Side-chain edits in a nanobody against Ycf34

The surface that this nanobody covered on the bacterial iron-sulfur protein Ycf34 comprised a largely polar helix, the loop following it, and a set of strands rich in hydrophobic side chains. All structures and outcomes here were computed, so each verdict reflects a predicted interface score and not a measured affinity.

Target sequence: MCICVDCRWVDRCQAYHAVERQHGVDHLSDVPDFEPRSPRIHVSVMDLPGGGAGIEWDVRACSSFTPDPGRWGRLRPGQAVPD

Starting nanobody: DVQLVESGGGLVQAGGSLRLSCAASGFTIDEYDMYWGRQAPGKGREWVSGIILPGRYIAYASSVKGRFTISRDNAKNTLYLQMNNLKPEDTALYYCVKERHPYGGKSYPKEKDVYWGQGTQVTVSS

Residues are numbered sequentially along each chain, not by an antibody scheme. Every edit was made to the nanobody, and each variant was built on and compared with the best design so far, the working design.

The first variant combined D33→W in CDR1 with G105→T in CDR3. D33 had formed a salt bridge with R21 on the target helix, and the G105 backbone had hydrogen-bonded to target H27. Predicted binding was far weaker. W33 lay against target A18, R21, Q22 and W57, while T105 only grazed R21. The added packing apparently could not repay the lost polar bonds.

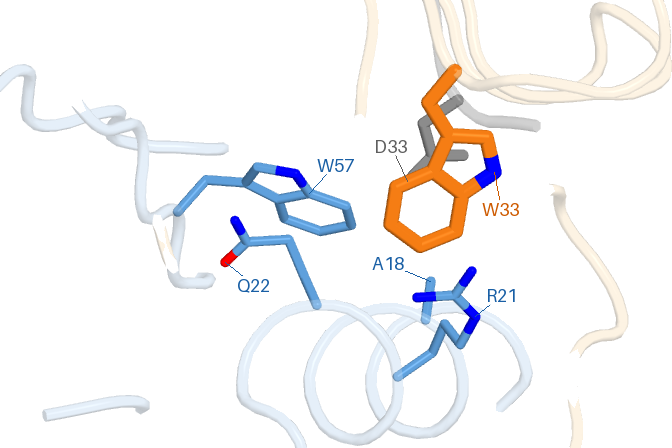
D33→W, with the old side chain gray, the new one orange, and target A18, R21, Q22 and W57 blue. Throughout, dashed lines are the polar contacts of just the one model drawn; only those that persist from model to model count as bonds in the text.

Next came H101→N and K106→T, both in CDR3. H101 had rested against target R21, and K106 had skimmed target H27 and D30. Predicted binding improved, and this became the working design. N101 kept the packing and added a hydrogen bond to the R21 backbone, T106 found no steady partner, and framework R45 reached target A53. The small amide may suit that backbone better than a ring, though the edits were not tested separately.

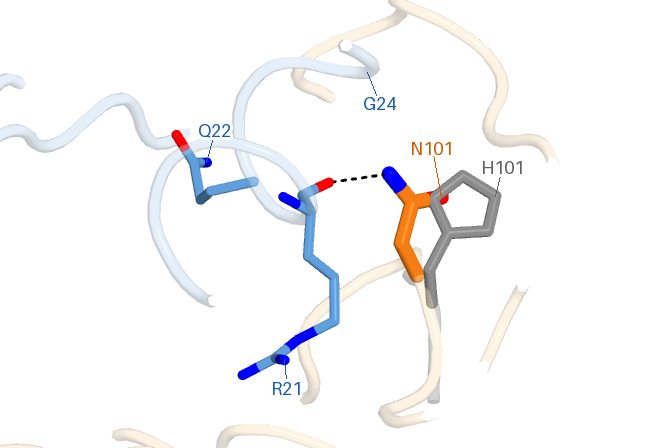
H101→N beside target R21, Q22 and G24.

D33→N was paired with K112→E in CDR3. D33 had bridged to target R21, and K112 had shared a backbone hydrogen bond with target I55. The variant was far inferior by the score. N33 merely brushed target W57, and nanobody N101 lost its bond to R21. E112 kept the backbone bond and met target M46, but sat near target E56. A lost salt bridge and repulsion between acids probably both contributed.

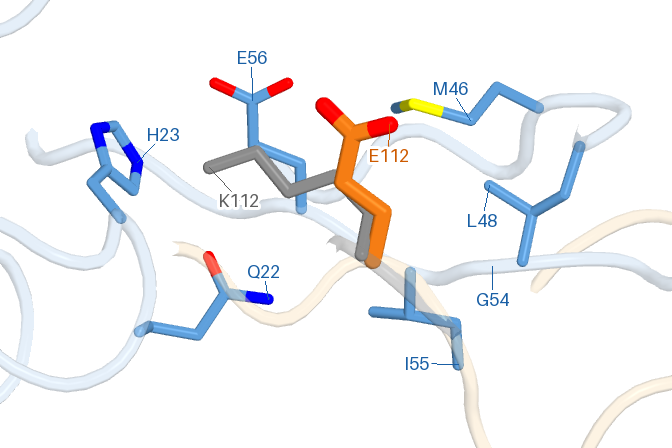
K112→E among target residues including M46, I55 and E56.

Another variant carried D33→Y and, in CDR3, D113→N. D33 had paired with target R21, while D113 had only skirted target L48, A53 and G54. Predicted binding was greatly reduced. Y33 settled against target W57 and N113 against L48, but nanobody W47 and A59 left target I41. Again, a neutral residue seemed a poor substitute for the acid facing R21.

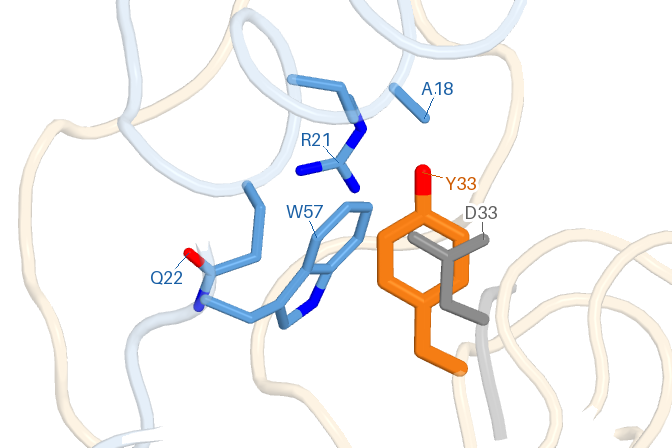
D33→Y with target A18, R21, Q22 and W57.

N101→D and D113→F changed the amide bonded to the target R21 backbone and the acid grazing target L48. Predicted binding was weaker. The nanobody shifted, with F113 against L48 and D101 lacking a steady contact. Its E99 took over the R21 salt bridge from D33, and its Y35 lost a hydrogen bond to target W57. Aspartate cannot donate a hydrogen bond as asparagine does, which may have mattered, but the shift blurred the cause.

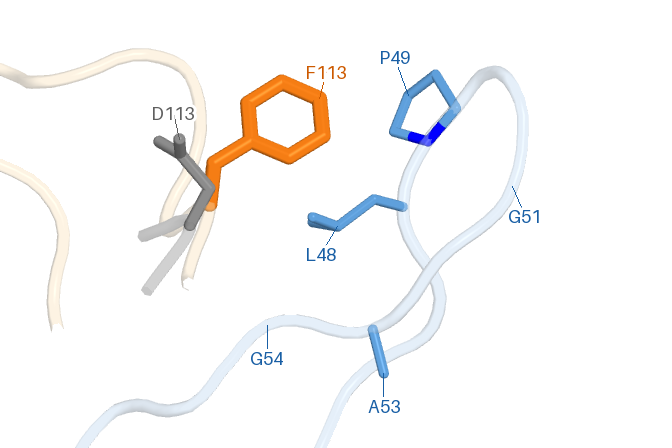
D113→F near target L48, P49, G51, A53 and G54.

Y103→F and P109→L were both CDR3 edits. Y103 had lain against target H17 and R21, and P109 had scarcely reached target G24. Predicted binding was essentially unchanged, and the working design stayed. F103 retained the R21 contact and L109 remained peripheral, suggesting that the tyrosine hydroxyl contributed little.

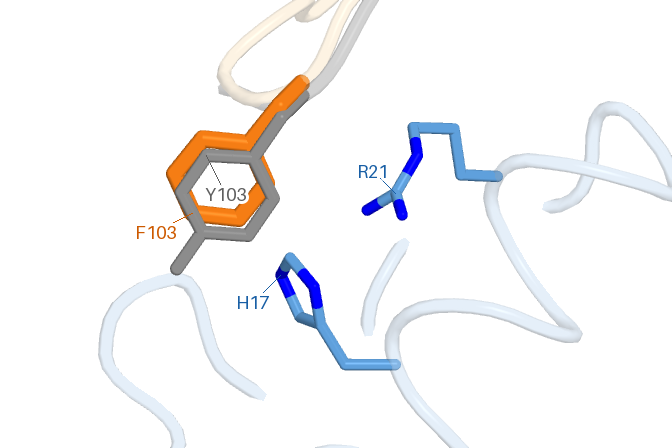
Y103→F beside target H17 and R21.

Y57→Q in CDR2 came with Y108→G in CDR3. Y57 had rested on target P39, while Y108 had contacted target R21, G24 and H27, hydrogen-bonding to the histidine. By the score, this pair was far inferior. Q57 still met P39, G108 hardly reached G24, and nanobody K112 gained a salt bridge to target E56. Glutamine may have been too polar for the surface around P39, and the cost of losing Y108 could not be separated out.

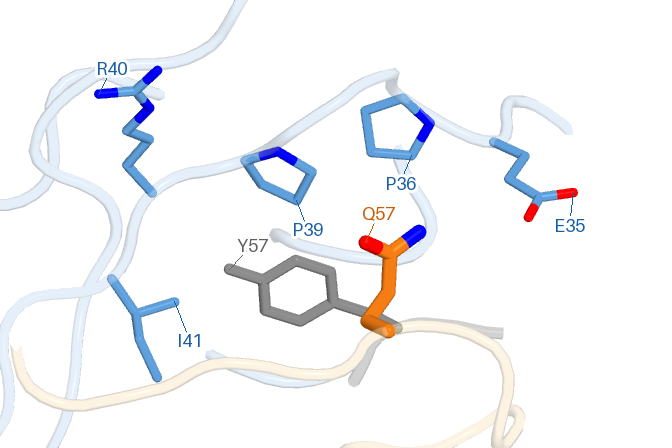
Y57→Q with target E35, P36, P39, R40 and I41.

R56→G in CDR2 and Y103→G removed two side chains. R56 had formed a salt bridge with target E35, and Y103 had leaned on target H17 and R21. Predicted binding was sharply reduced. G56 had no lasting contact, and G103 only brushed R21. Losing the charge pair and the ring probably hurt, and the glycines may also have loosened both loops.

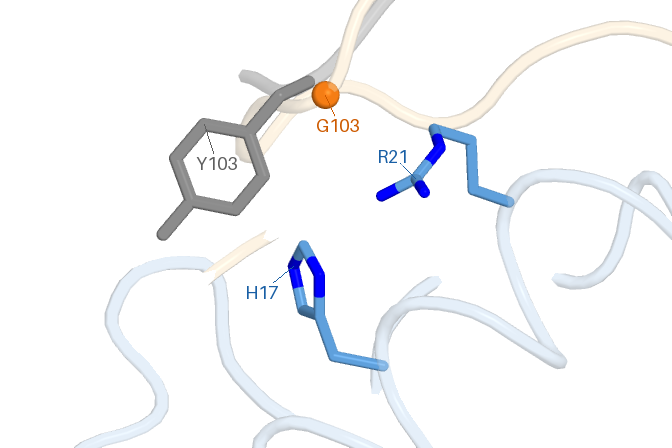
Y103→G beside target H17 and R21.

Y57→M was then combined with Y108→G, replacing the tyrosine on target P39 and the one against target R21, G24 and H27. This variant was superior by the score, and both edits were carried forward. M57 nestled among target A15, P39 and W57. G108 made little contact, but nanobody T106 now reached target V25 and H27, while nanobody E99 lost its hydrogen bond to target Q22. Only position 57 distinguished this from the glutamine variant, so methionine accounted for the gap between them, probably by fitting a flexible, nonpolar chain into a hydrophobic patch. Whether Y108→G itself helped remained unknown.

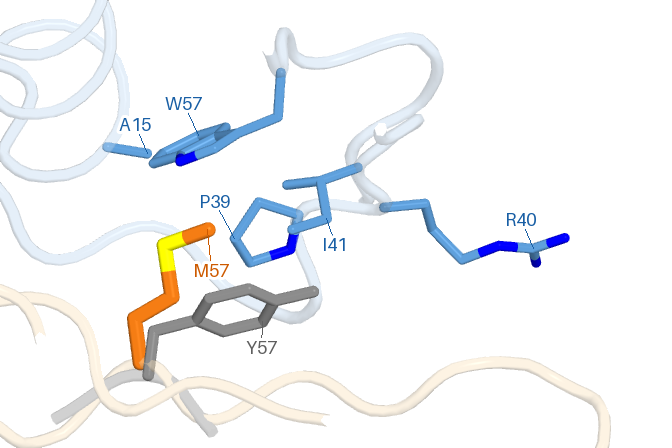
Y57→M among target A15, P39, R40, I41 and W57.

On that background, D33→G and R56→K altered the residues salt-bridged to target R21 and E35, respectively. Predicted binding was reduced. G33 and K56 each barely reached the old partner, although nanobody I52 gained a backbone hydrogen bond to R21. Lysine kept the charge but not the bridge, so arginine's reach and geometry may matter there.

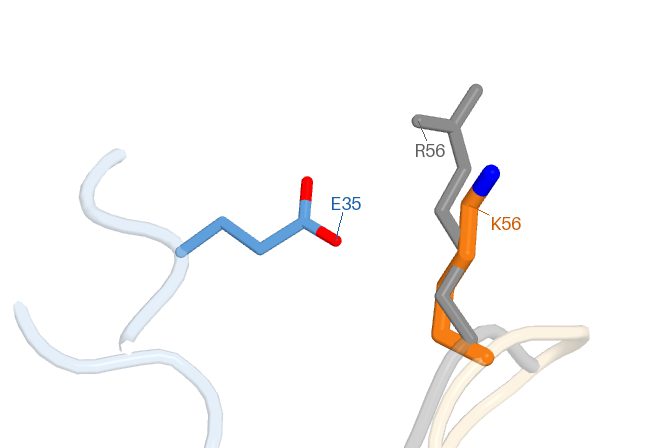
R56→K beside target E35.

Y35→W in CDR1 accompanied L53→F in CDR2. Y35 had packed against target I55 and hydrogen-bonded to target W57, and the L53 backbone had bonded to target R21. The result was much weaker predicted binding. W35 touched I55 and W57 without the hydrogen bond, F53 only grazed R21, and nanobody V114 came off I55. The bulkier rings may have disturbed a close fit.

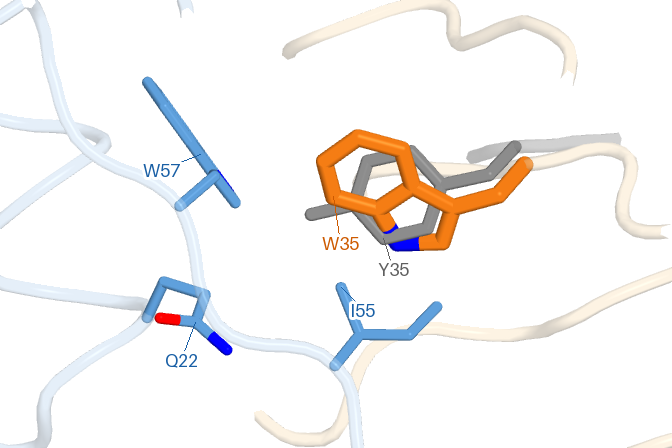
Y35→W with target Q22, I55 and W57.

Y35→A and, in CDR3, E99→T shortened the tyrosine at target I55 and W57 and the glutamate against target Q22. The variant proved far inferior by the score. T99 hydrogen-bonded to Q22, but A35 had no steady contact, and the nanobody shifted, taking its W47 and A59 off target I41. The tyrosine may have helped hold it in place on the strands.

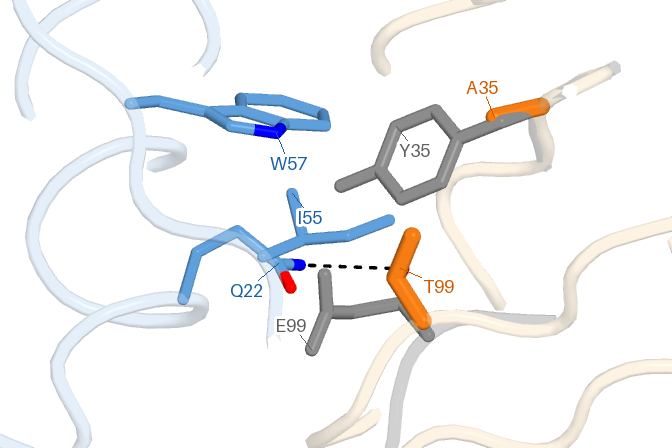
E99→T and Y35→A with target Q22, I55 and W57.

K112→L and D113→L replaced a lysine that by now rested on target H23 and an aspartate at the edge of target L48. Predicted binding stayed about the same, and neither edit was kept. L112 met target M46, while L113 still scarcely reached L48. Neither charge appeared essential, at least when both went together.

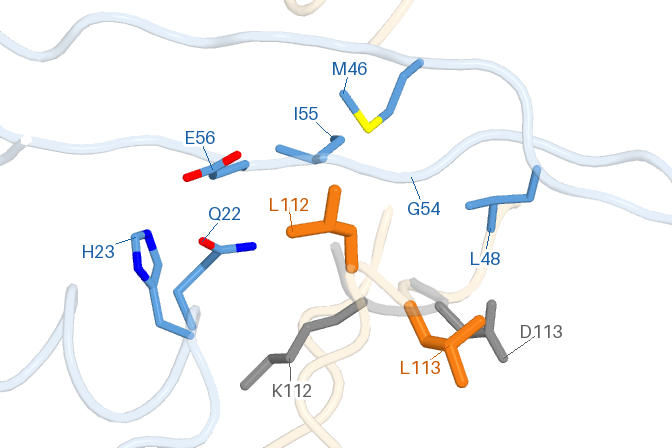
K112→L and D113→L among target residues including H23, M46 and L48.

Y35→M was tried with P102→V in CDR3. Y35 had engaged target I55 and W57, whereas P102 had only skimmed target R21. Predicted binding was far weaker. M35 kept the I55 packing without the hydrogen bond to W57. V102 lay against R21, but neighbouring N101 lost its bond to that residue's backbone. Hydrophobic contact alone seemed unable to replace these bonds.

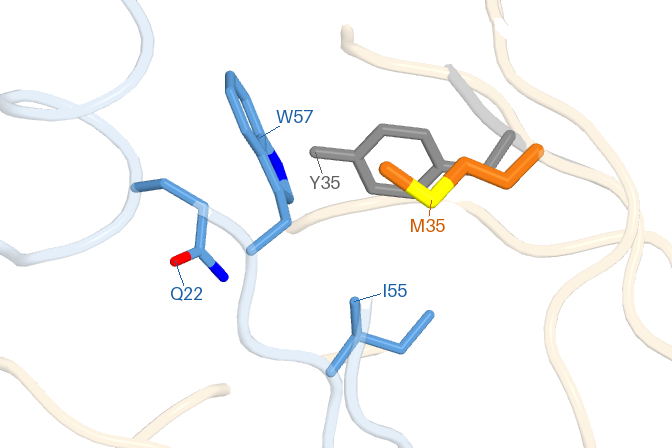
Y35→M with target Q22, I55 and W57.

P102→Q and K110→M followed in CDR3. P102 had been marginal at target R21, while K110 had rested on target H23 and hydrogen-bonded to the backbone of target D83. This variant was inferior by the score. Q102 stayed marginal, and M110 just brushed target G24. Losing the lysine's amine, a hydrogen-bond donor, was a plausible cause.

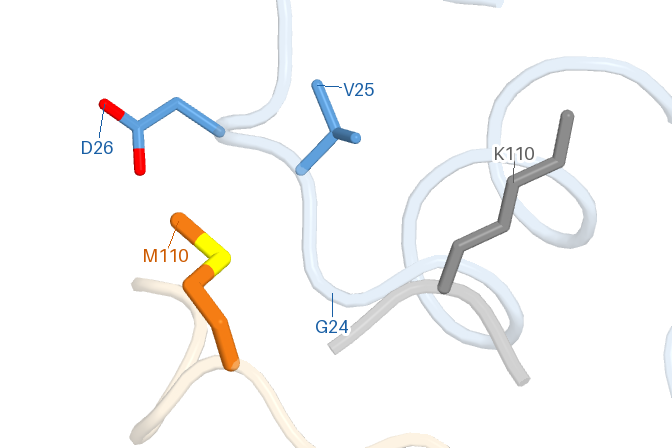
K110→M near target G24, V25 and D26, with the old nanobody overlaid on the new pose.

G105→L and D113→S changed two lightly engaged residues, G105 near target R21 and H27, and D113 near target L48. Predicted binding was reduced. Both replacements remained on the fringe, and nanobody T106 lost touch with target V25. These small contact changes did not clearly explain the result.

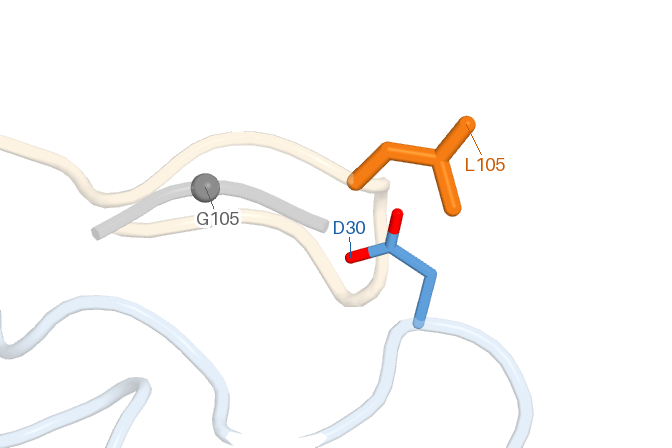
G105→L near target D30, with the old nanobody overlaid on the new pose.

A59→L in CDR2 and D113→E enlarged the alanine against target I41 and the acid skirting target L48. Predicted binding was greatly reduced. L59 contacted target P39 and I41, and E113 met target L48 and G52. However, nanobody M57 came off target W57, and nanobody L53 lost its backbone bond to target R21. The leucine may have crowded the nearby methionine.

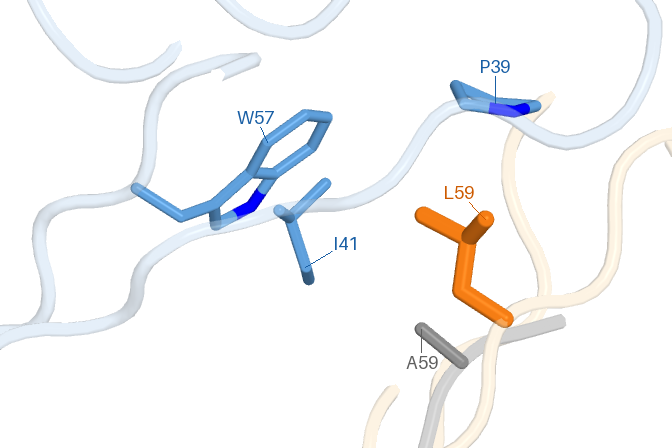
A59→L with target P39, I41 and W57.

The best design overall carried Y57→M, H101→N, K106→T and Y108→G. Its predicted binding was stronger than that of the starting nanobody, and its interface was modelled with confidence.

Final nanobody: DVQLVESGGGLVQAGGSLRLSCAASGFTIDEYDMYWGRQAPGKGREWVSGIILPGRMIAYASSVKGRFTISRDNAKNTLYLQMNNLKPEDTALYYCVKERNPYGGTSGPKEKDVYWGQGTQVTVSS

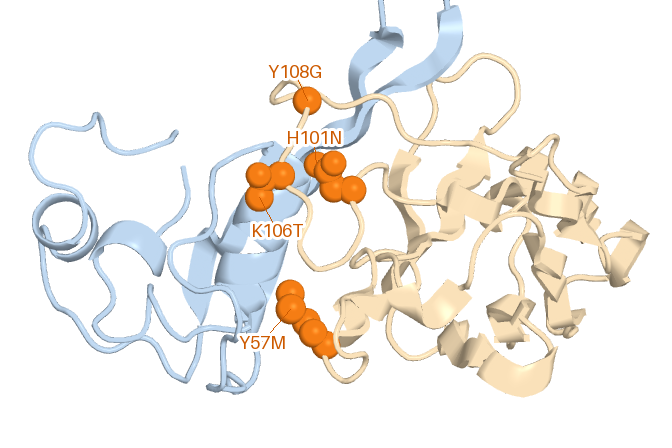
The final complex, with the target pale blue, the nanobody pale orange, and side chains that differ from the start as orange spheres.

Since the edits came in pairs, most preferences at single positions remain inferences. On the target's strands, the predictions favored closely fitted nonpolar side chains: methionine at nanobody position 57 against target P39 and W57, a small alanine at 59 against target I41, and tyrosine at 35, which both covered target I55 and hydrogen-bonded to W57. Nanobody W47, I52, V114 and W116 completed this face but were never edited. On the helix and loops, the predictions favored specific polar partners: aspartate at nanobody position 33 for target R21, asparagine at 101 for the R21 backbone, arginine at 56 for target E35, and lysine at 110 for the backbone of target D83, along with an aromatic ring at 103. They disfavored variants that neutralized position 33, replaced the tyrosine at 35, put glutamine at 57, enlarged 59, or set an acid at 112 beside target E56. Extra packing that came at the expense of the salt bridge to R21 never improved predicted binding.